Scientist: The target is the SRCR domain of rat galectin-3-binding protein: MRLVNGASASEGRVEIFYRGRWGTVCDNLWNLLDAHVVCRALGYENATQALSRAAFGPGKGPIMLDEVECTGNESSLANCSSLGWMVSHCGHEKDAGVVCS

The starting nanobody, numbered sequentially rather than by an antibody scheme, is: EVQLVESGGGLVQAGGSLRLFCAASGFTFSSYIMAWLRQAPGKRREWVALINTGGATRYADSVKDRFTISRDNAKNTVSLQMNSLKPEDTAIYFCARPGTSDDELWGQGTQVTVSS

The two are predicted to dock like this:
């Protein structure tokens, strides 16, 4: 998992590595609890913002996760509720992002 | 009340300049990334520029080197200096505190019209 195209290393588009490919997360149901899980998994304390509509530009590759609903305590996005791997009708104009602190 | 209020829009000739301002209130402004977006007639709203809490900036390729986003945390303002304006820059410009559908904050928008 990585943050891409932010103005600093602590912010960016969320990208996930799965089955040999990097892909993105769709912003459907995307919220601050999901962003906390991302930021903590990367070694930050918490998130300050969850961003939608490709705020950090559109990515490429598959949409890896959609309708992510974390409780906020998961160790990674893979442990959160979602539609399942690579199940989405989203385009990259809906790529999710985070701002970590 | 949490508000963003834009100003500075108007009609300008191609090649000209305009400066947009955004006044923020009701939240801890210095703790948030701030942004400008725009929406041209018949098009989707697009990101124009972002500025993080430390002042680092990001621009859309179409405006890079012509537009400059800045912030003044003491005055709770974000501004957008727009130089070398083109007719394609004609749009409603929105100041934003980016977020999701549940917590994003937008101003009312300010019209910028660039005539040829």
């Amino acid at each position: 998992m990585r943050l891409v195209n932010g103005a600093s290393a602590s912010e960016g588009r969320v990208e996930i590595f799965y089955r040999g490919r990097w892909g993105t997360v769709c912003d459907n149901l995307w919220n601050l609890l999901d962003a906390h899980v991302v930021c903590r998994a990367l070694g930050y304390e918490n998130a300050t913002q969850a961003l939608s509509r490709a705020a950090f530009g559109p990515g490429k590759g598959p949409i890896m996760l959609d309708e992510v609903e974390c409780t906020g305590n998961e160790s990674s996005l893979a442990n959160c509720s979602s539609l399942g791997w690579m199940v989405s009708h989203c385009g990259h104009e809906k790529d999710a992002g985070v701002v970590c602190s | 009340e949490v508000q963003l209020v834009e100003s500075g829009g108007g009609l300008v000739q191609a090649g000209g300049s305009l400066r947009l301002f955004c006044a923020a209130s009701g939240f801890t402004f210095s703790s948030y990334i701030m942004a400008w977006l725009r929406q041209a007639p018949g098009k989707r709203r697009e990101w124009v520029a972002l500025i993080n809490t430390g002042g680092a900036t990001r621009y859309a390729d179409s405006v890079k080197d012509r537009f400059t986003i800045s912030r003044d945390n003491a005055k709770n303002t974000v501004s957008l200096q727009m130089n070398s304006l083109k007719p394609e820059d004609t749009a409603i410009y929105f100041c934003a505190r980016p977020g999701t559908s549940d917590d994003e904050l937008w101003g009312q928008g300010t019209q910028v019209t660039v005539s040829s």

Colleague: All structures and binding effects here are model predictions, not experimental findings.

Scientist: The binder's Ser101, in CDR3, grazes the target's Ser52. Does S101N help or hurt?

Colleague: It hurts the prediction, leaving no reliable pose. So faint an original contact doesn't explain why.

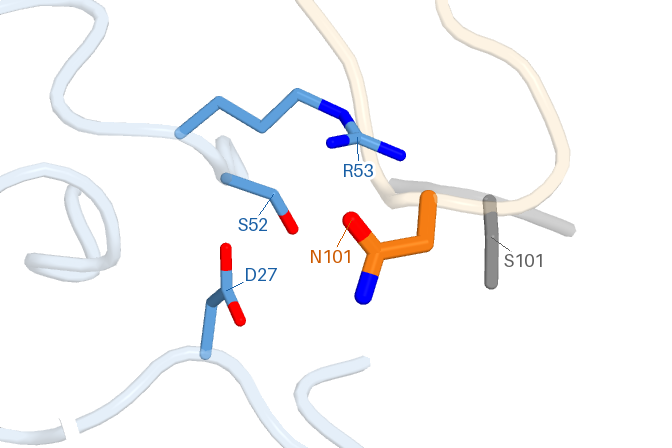
S101N near target Asp27, Ser52 and Arg53, with the old side chain gray, the new one orange and target residues blue. Only one of the repeated predictions is pictured each time, with dashes for its possible hydrogen bonds; the text goes by what most predictions agree on, which may be fewer bonds.

Scientist: In CDR2, Arg58 lies against target Asn5 and hydrogen-bonds to its backbone; in CDR3, Arg97 brushes target Gln49. Do R58V and R97K together improve affinity?

Colleague: Yes, predicted affinity improves, and both enter the baseline. Val58 still meets Asn5, without the hydrogen bond, while Lys97 has no consistent contact. The binder's Trp47 shifts its backbone partner from target Arg53 to Ala55. Neither mutation can take sole credit.

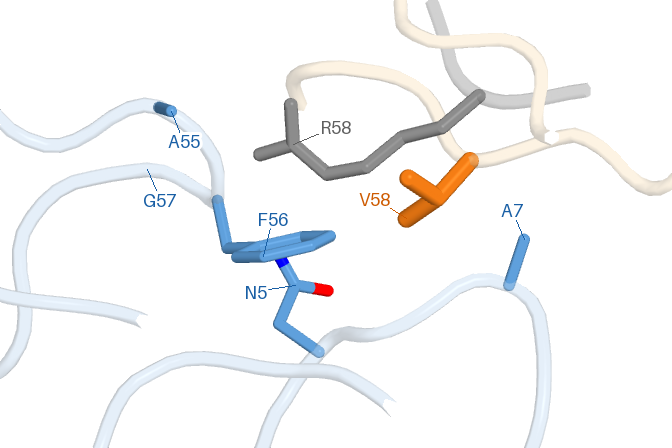
R58V with target Asn5, Ala7, Ala55, Phe56 and Gly57.

Scientist: Thr100 in CDR3 rests against target Ala50. Would swapping the baseline for the T100F candidate improve our hit?

Colleague: No, it's a large predicted setback, with no dependable binding arrangement. An aromatic ring may be too bulky here.

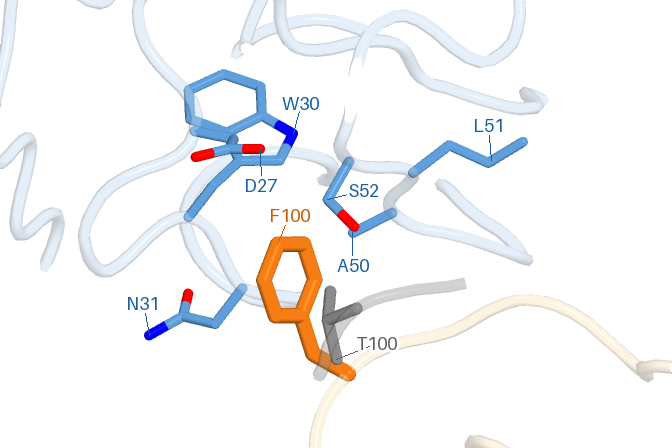
T100F with target Asp27, Trp30, Asn31, Ala50, Leu51 and Ser52.

Scientist: Pro98, also in CDR3, contacts target Ala55. Does P98L help or hurt?

Colleague: It hurts badly in the model, which can't place the binder with confidence. Proline restricts the backbone and may hold this loop in shape.

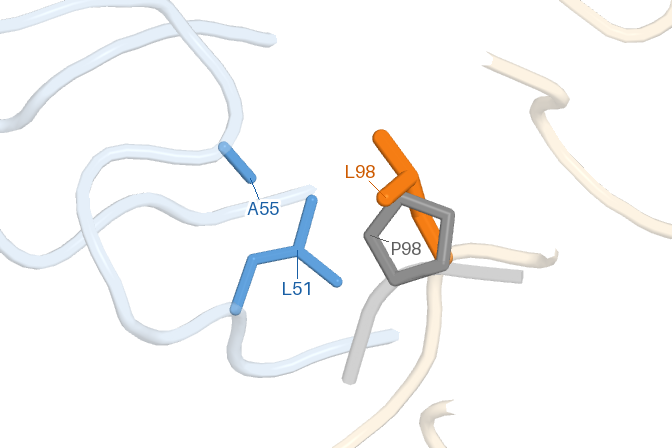
P98L with target Leu51 and Ala55.

Scientist: Ala56 in CDR2 sits against target Ala7. Does A56G raise affinity?

Colleague: Yes, computed affinity rises, so we keep it. Gly56 only skims Ala7, and the binder's Asn52 loses contact with that residue. The contacts don't explain the gain, though glycine may allow an easier turn.

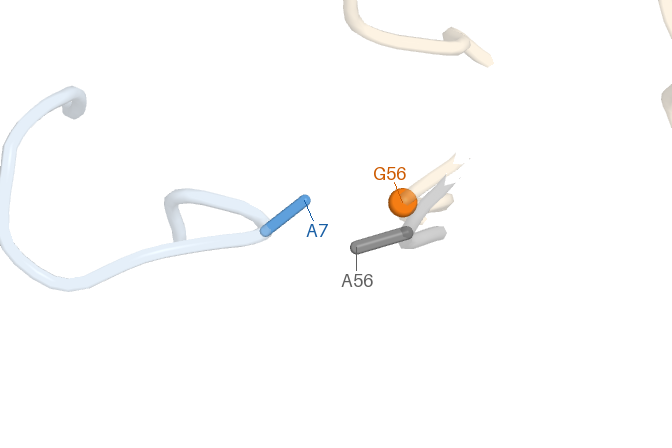
A56G beside target Ala7.

Scientist: Leu50 in CDR2 leans on target Phe56. Would the L50Y candidate be an improvement?

Colleague: No, a predicted setback. Tyr50 keeps Phe56, adds target Gly6, Ala7 and Glu11, and hydrogen-bonds to Glu11 and the Ala7 backbone. But the binder's Ile33 loses target Val99, so the new polar contacts may come at the expense of hydrophobic fit.

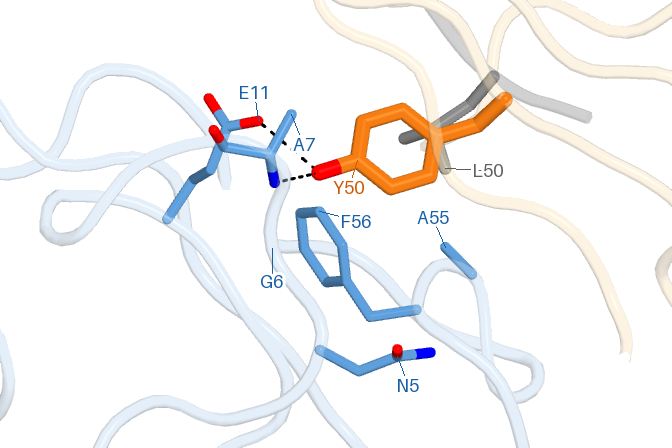
L50Y with target Asn5, Gly6, Ala7, Glu11, Ala55 and Phe56.

Scientist: Ile33 in CDR1 touches target Phe56 and Val99, and its backbone hydrogen-bonds to Gln49. Asp103 in CDR3 has no lasting contact. Does I33A with D103K help or hurt?

Colleague: It hurts the prediction greatly. Ala33 keeps the hydrogen bond but loses both hydrophobic partners, and Lys103 finds no regular partner. Uncovering that patch is a plausible cause, although the charge reversal could contribute.

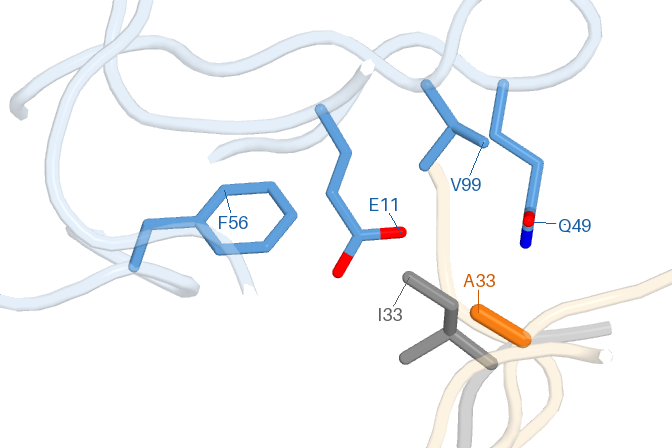
I33A with target Glu11, Gln49, Phe56 and Val99.

Scientist: Gly99 in CDR3 makes a backbone-to-backbone hydrogen bond with target Ser52. Does G99Y improve affinity?

Colleague: No, expected affinity drops sharply, and the pose becomes uncertain. Such a close backbone approach probably leaves little room for a side chain.

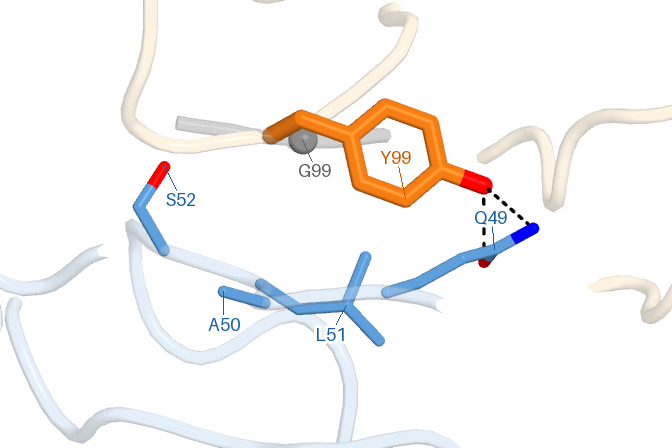
G99Y with target Gln49, Ala50, Leu51 and Ser52.

Scientist: Ser31 in CDR1 grazes target Gln49, while Asn52 in CDR2 contacts and hydrogen-bonds to target Glu11. Would switching to S31D with N52L improve our hit?

Colleague: No, it's a major modelled setback. Asp31 remains marginal. Leu52 meets Glu11 and Phe56 but cannot supply the hydrogen bond, and the binder's Ile33 loses Phe56. Leaving a carboxylate beside a nonpolar group may be costly, but the two mutations aren't separated.

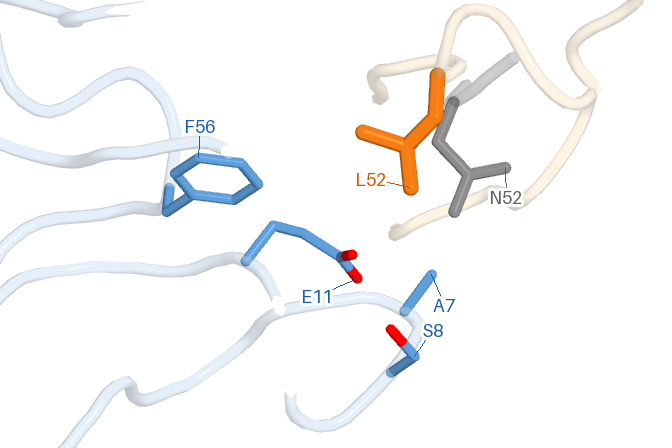
N52L with target Ala7, Ser8, Glu11 and Phe56.

Scientist: Back to the binder's Ile33, with its backbone bond to target Gln49 and side chain against Phe56 and Val99. Does I33L help or hurt?

Colleague: It helps the prediction greatly and joins the baseline. Leu33 keeps the same partners. The binder's framework Trp47 trades target Gly57 for Ala55 and regains its bond to the Arg53 backbone, while Val58 leaves target Asn5. Leucine's different branching probably seats the binder better.

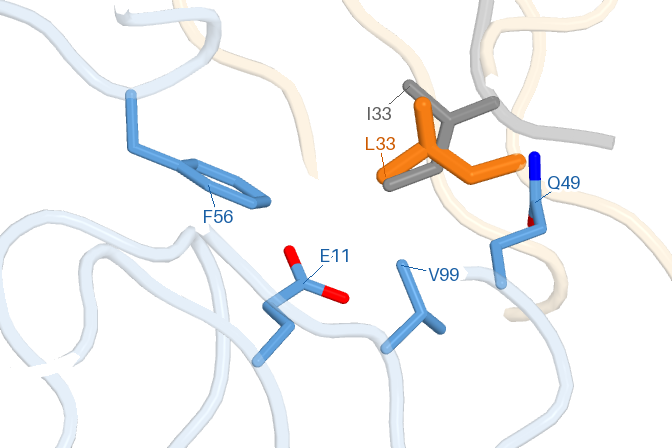
I33L with target Glu11, Gln49, Phe56 and Val99.

Scientist: Lys97 in CDR3 now brushes target Gln49. Does K97T strengthen binding?

Colleague: No, predicted affinity falls steeply. Thr97 has no persistent target contact, but so small a loss hardly explains it. Perhaps a long, positive side chain, whether lysine or arginine, supports the loop.

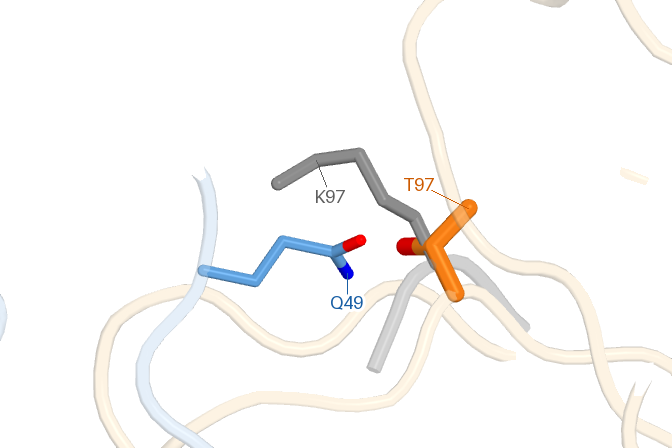
K97T near target Gln49.

Scientist: Thr57 in CDR2 just reaches target Ala7. Would the T57P candidate make a better baseline?

Colleague: Yes, it's a computed improvement, and we carry it forward. Pro57 touches Ala7 just as lightly, so any benefit may come from stiffening the loop.

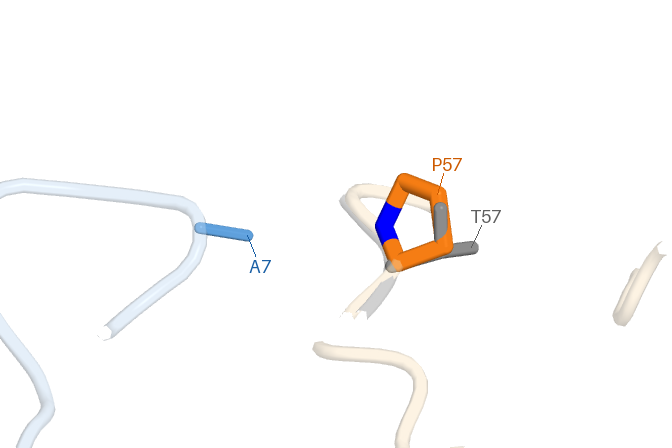
T57P beside target Ala7.

Scientist: The binder's Gly99 still hydrogen-bonds through its backbone to target Ser52. Does G99D help or hurt?

Colleague: It hurts severely in the model. Asp99 bonds to target Gln49 instead, the binder's Leu33 exchanges target Val99 for Leu51, and Trp47 shifts again. Together with the tyrosine result, this suggests that a side chain here disturbs the fit.

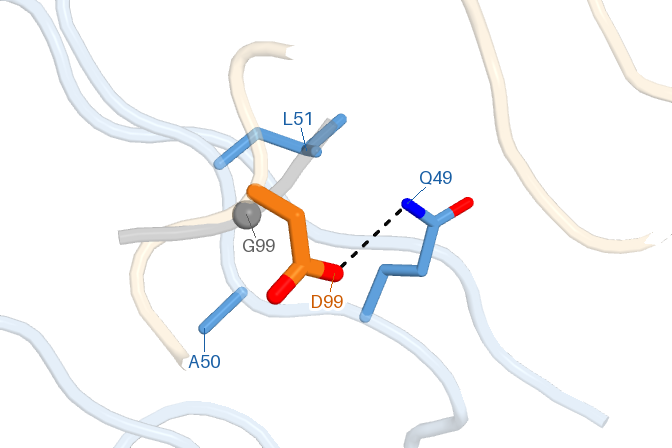
G99D with target Gln49, Ala50 and Leu51.

Scientist: Ser31 in CDR1 now skims target Thr48. Does S31I improve affinity?

Colleague: No, predicted affinity is about steady, so serine stays. Ile31 is equally peripheral and probably buries too little surface to matter.

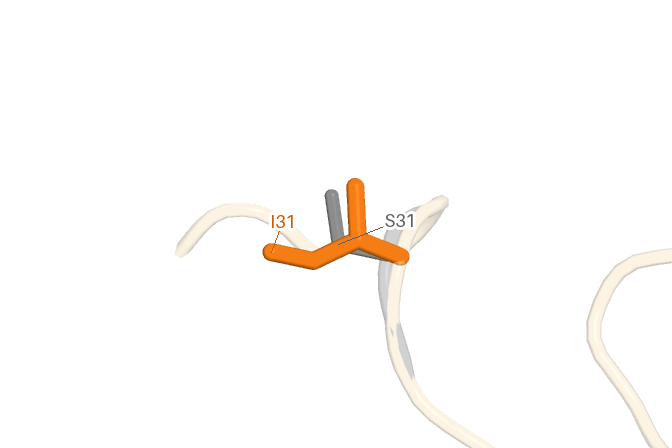
S31I, with no target residue close enough to be drawn.

Scientist: The binder's Leu33 covers target Phe56 and Val99 and keeps its backbone bond to Gln49. Would moving to L33F improve our hit?

Colleague: No, it's a large predicted setback. Phe33 retains those contacts and reaches target Glu11, which the binder's Asn52 no longer rests against. Binder Arg44 gains a salt bridge with target Glu93, but binder Arg45 approaches the like-charged target Arg53. The ring seems too large, shifting the interface.

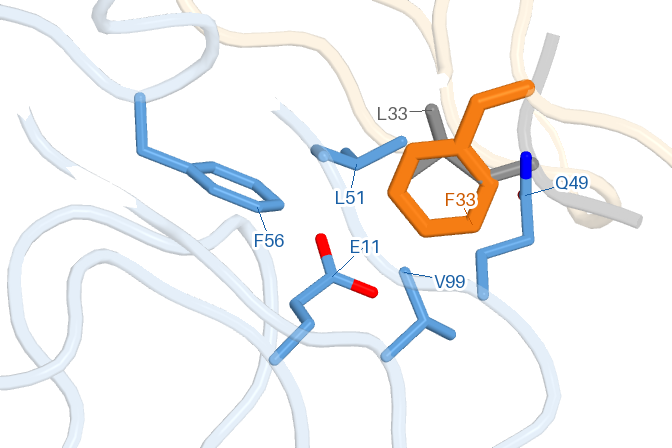
L33F with target Glu11, Gln49, Leu51, Phe56 and Val99.

Scientist: Glu104 in CDR3 forms a salt bridge with target Arg53. Does E104R help or hurt?

Colleague: It hurts the prediction heavily, and no trustworthy pose emerges. The likely cause is attraction turning into repulsion between two arginines.

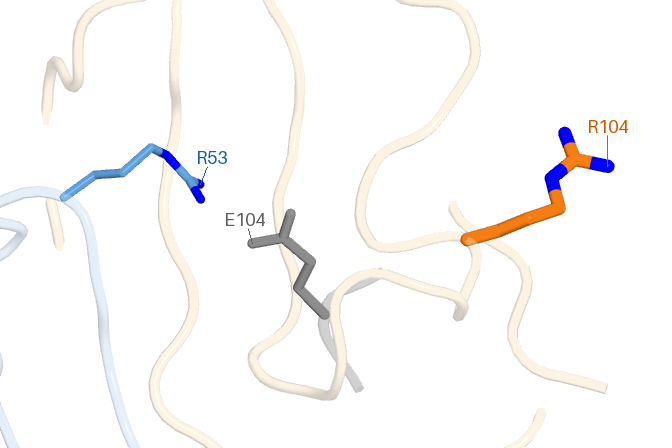
E104R laid onto the earlier design's pose, near target Arg53.

Scientist: Thr100 in CDR3 now contacts target Trp30 and Ala50, pairing backbones with Ala50. Does T100S improve affinity?

Colleague: No, modelled affinity is roughly unchanged, so threonine stays. Ser100 keeps the backbone bond but loses the packing, and the binder's Gly99 loses its bond to target Ser52. Given phenylalanine's result, small size seems more important here than threonine's methyl group.

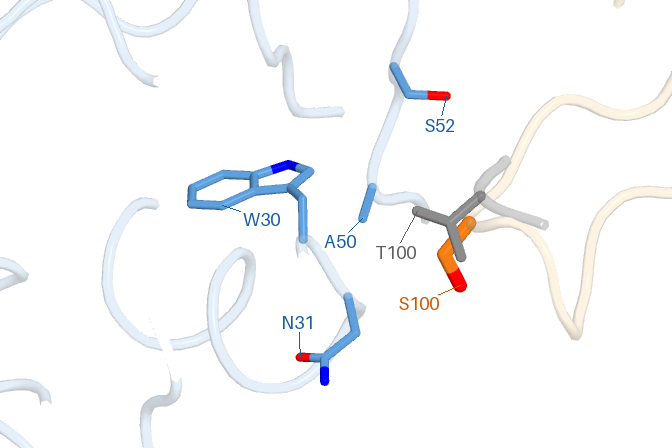
T100S with target Trp30, Asn31, Ala50 and Ser52.

Scientist: Which design comes out best overall?

Colleague: The one carrying I33L, A56G, T57P, R58V and R97K. It is predicted to be far better than the start, with a confidently modelled interface: EVQLVESGGGLVQAGGSLRLFCAASGFTFSSYLMAWLRQAPGKRREWVALINTGGGPVYADSVKDRFTISRDNAKNTVSLQMNSLKPEDTAIYFCAKPGTSDDELWGQGTQVTVSS

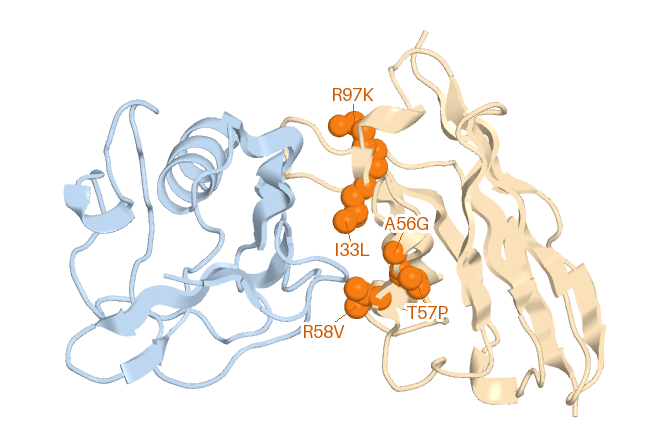
The final complex, with the target pale blue, the binder pale orange and side chains that differ from the start as orange spheres.

Scientist: What does this target want from a binder?

Colleague: The predictions favor medium-sized aliphatic side chains over the target's hydrophobic patch: binder Leu33 against Phe56 and Val99, and Leu50 against Phe56. Along the target's Gln49 to Ser52 stretch, they favor backbone hydrogen bonds from a compact CDR3, with Pro98, Gly99 and a small residue at 100. Binder Tyr32 also rests against Gln49, and Trp47 engages Ala55 and the Arg53 backbone.

The target's charges appear best met by binder Glu104 opposite Arg53 and a hydrogen-bond donor, Asn52, opposite Glu11. CDR2 fares well with Gly56, Pro57 and Val58, the last lying against target Gly6 and Ala7.

In the binder, the predictions disfavor aromatics at 33, 50 and 100, replacing Pro98 or Gly99, threonine at 97, asparagine at 101 and positive charge at 104. Extra contacts alone don't promise stronger predicted binding; shape and loop geometry seem to count for more.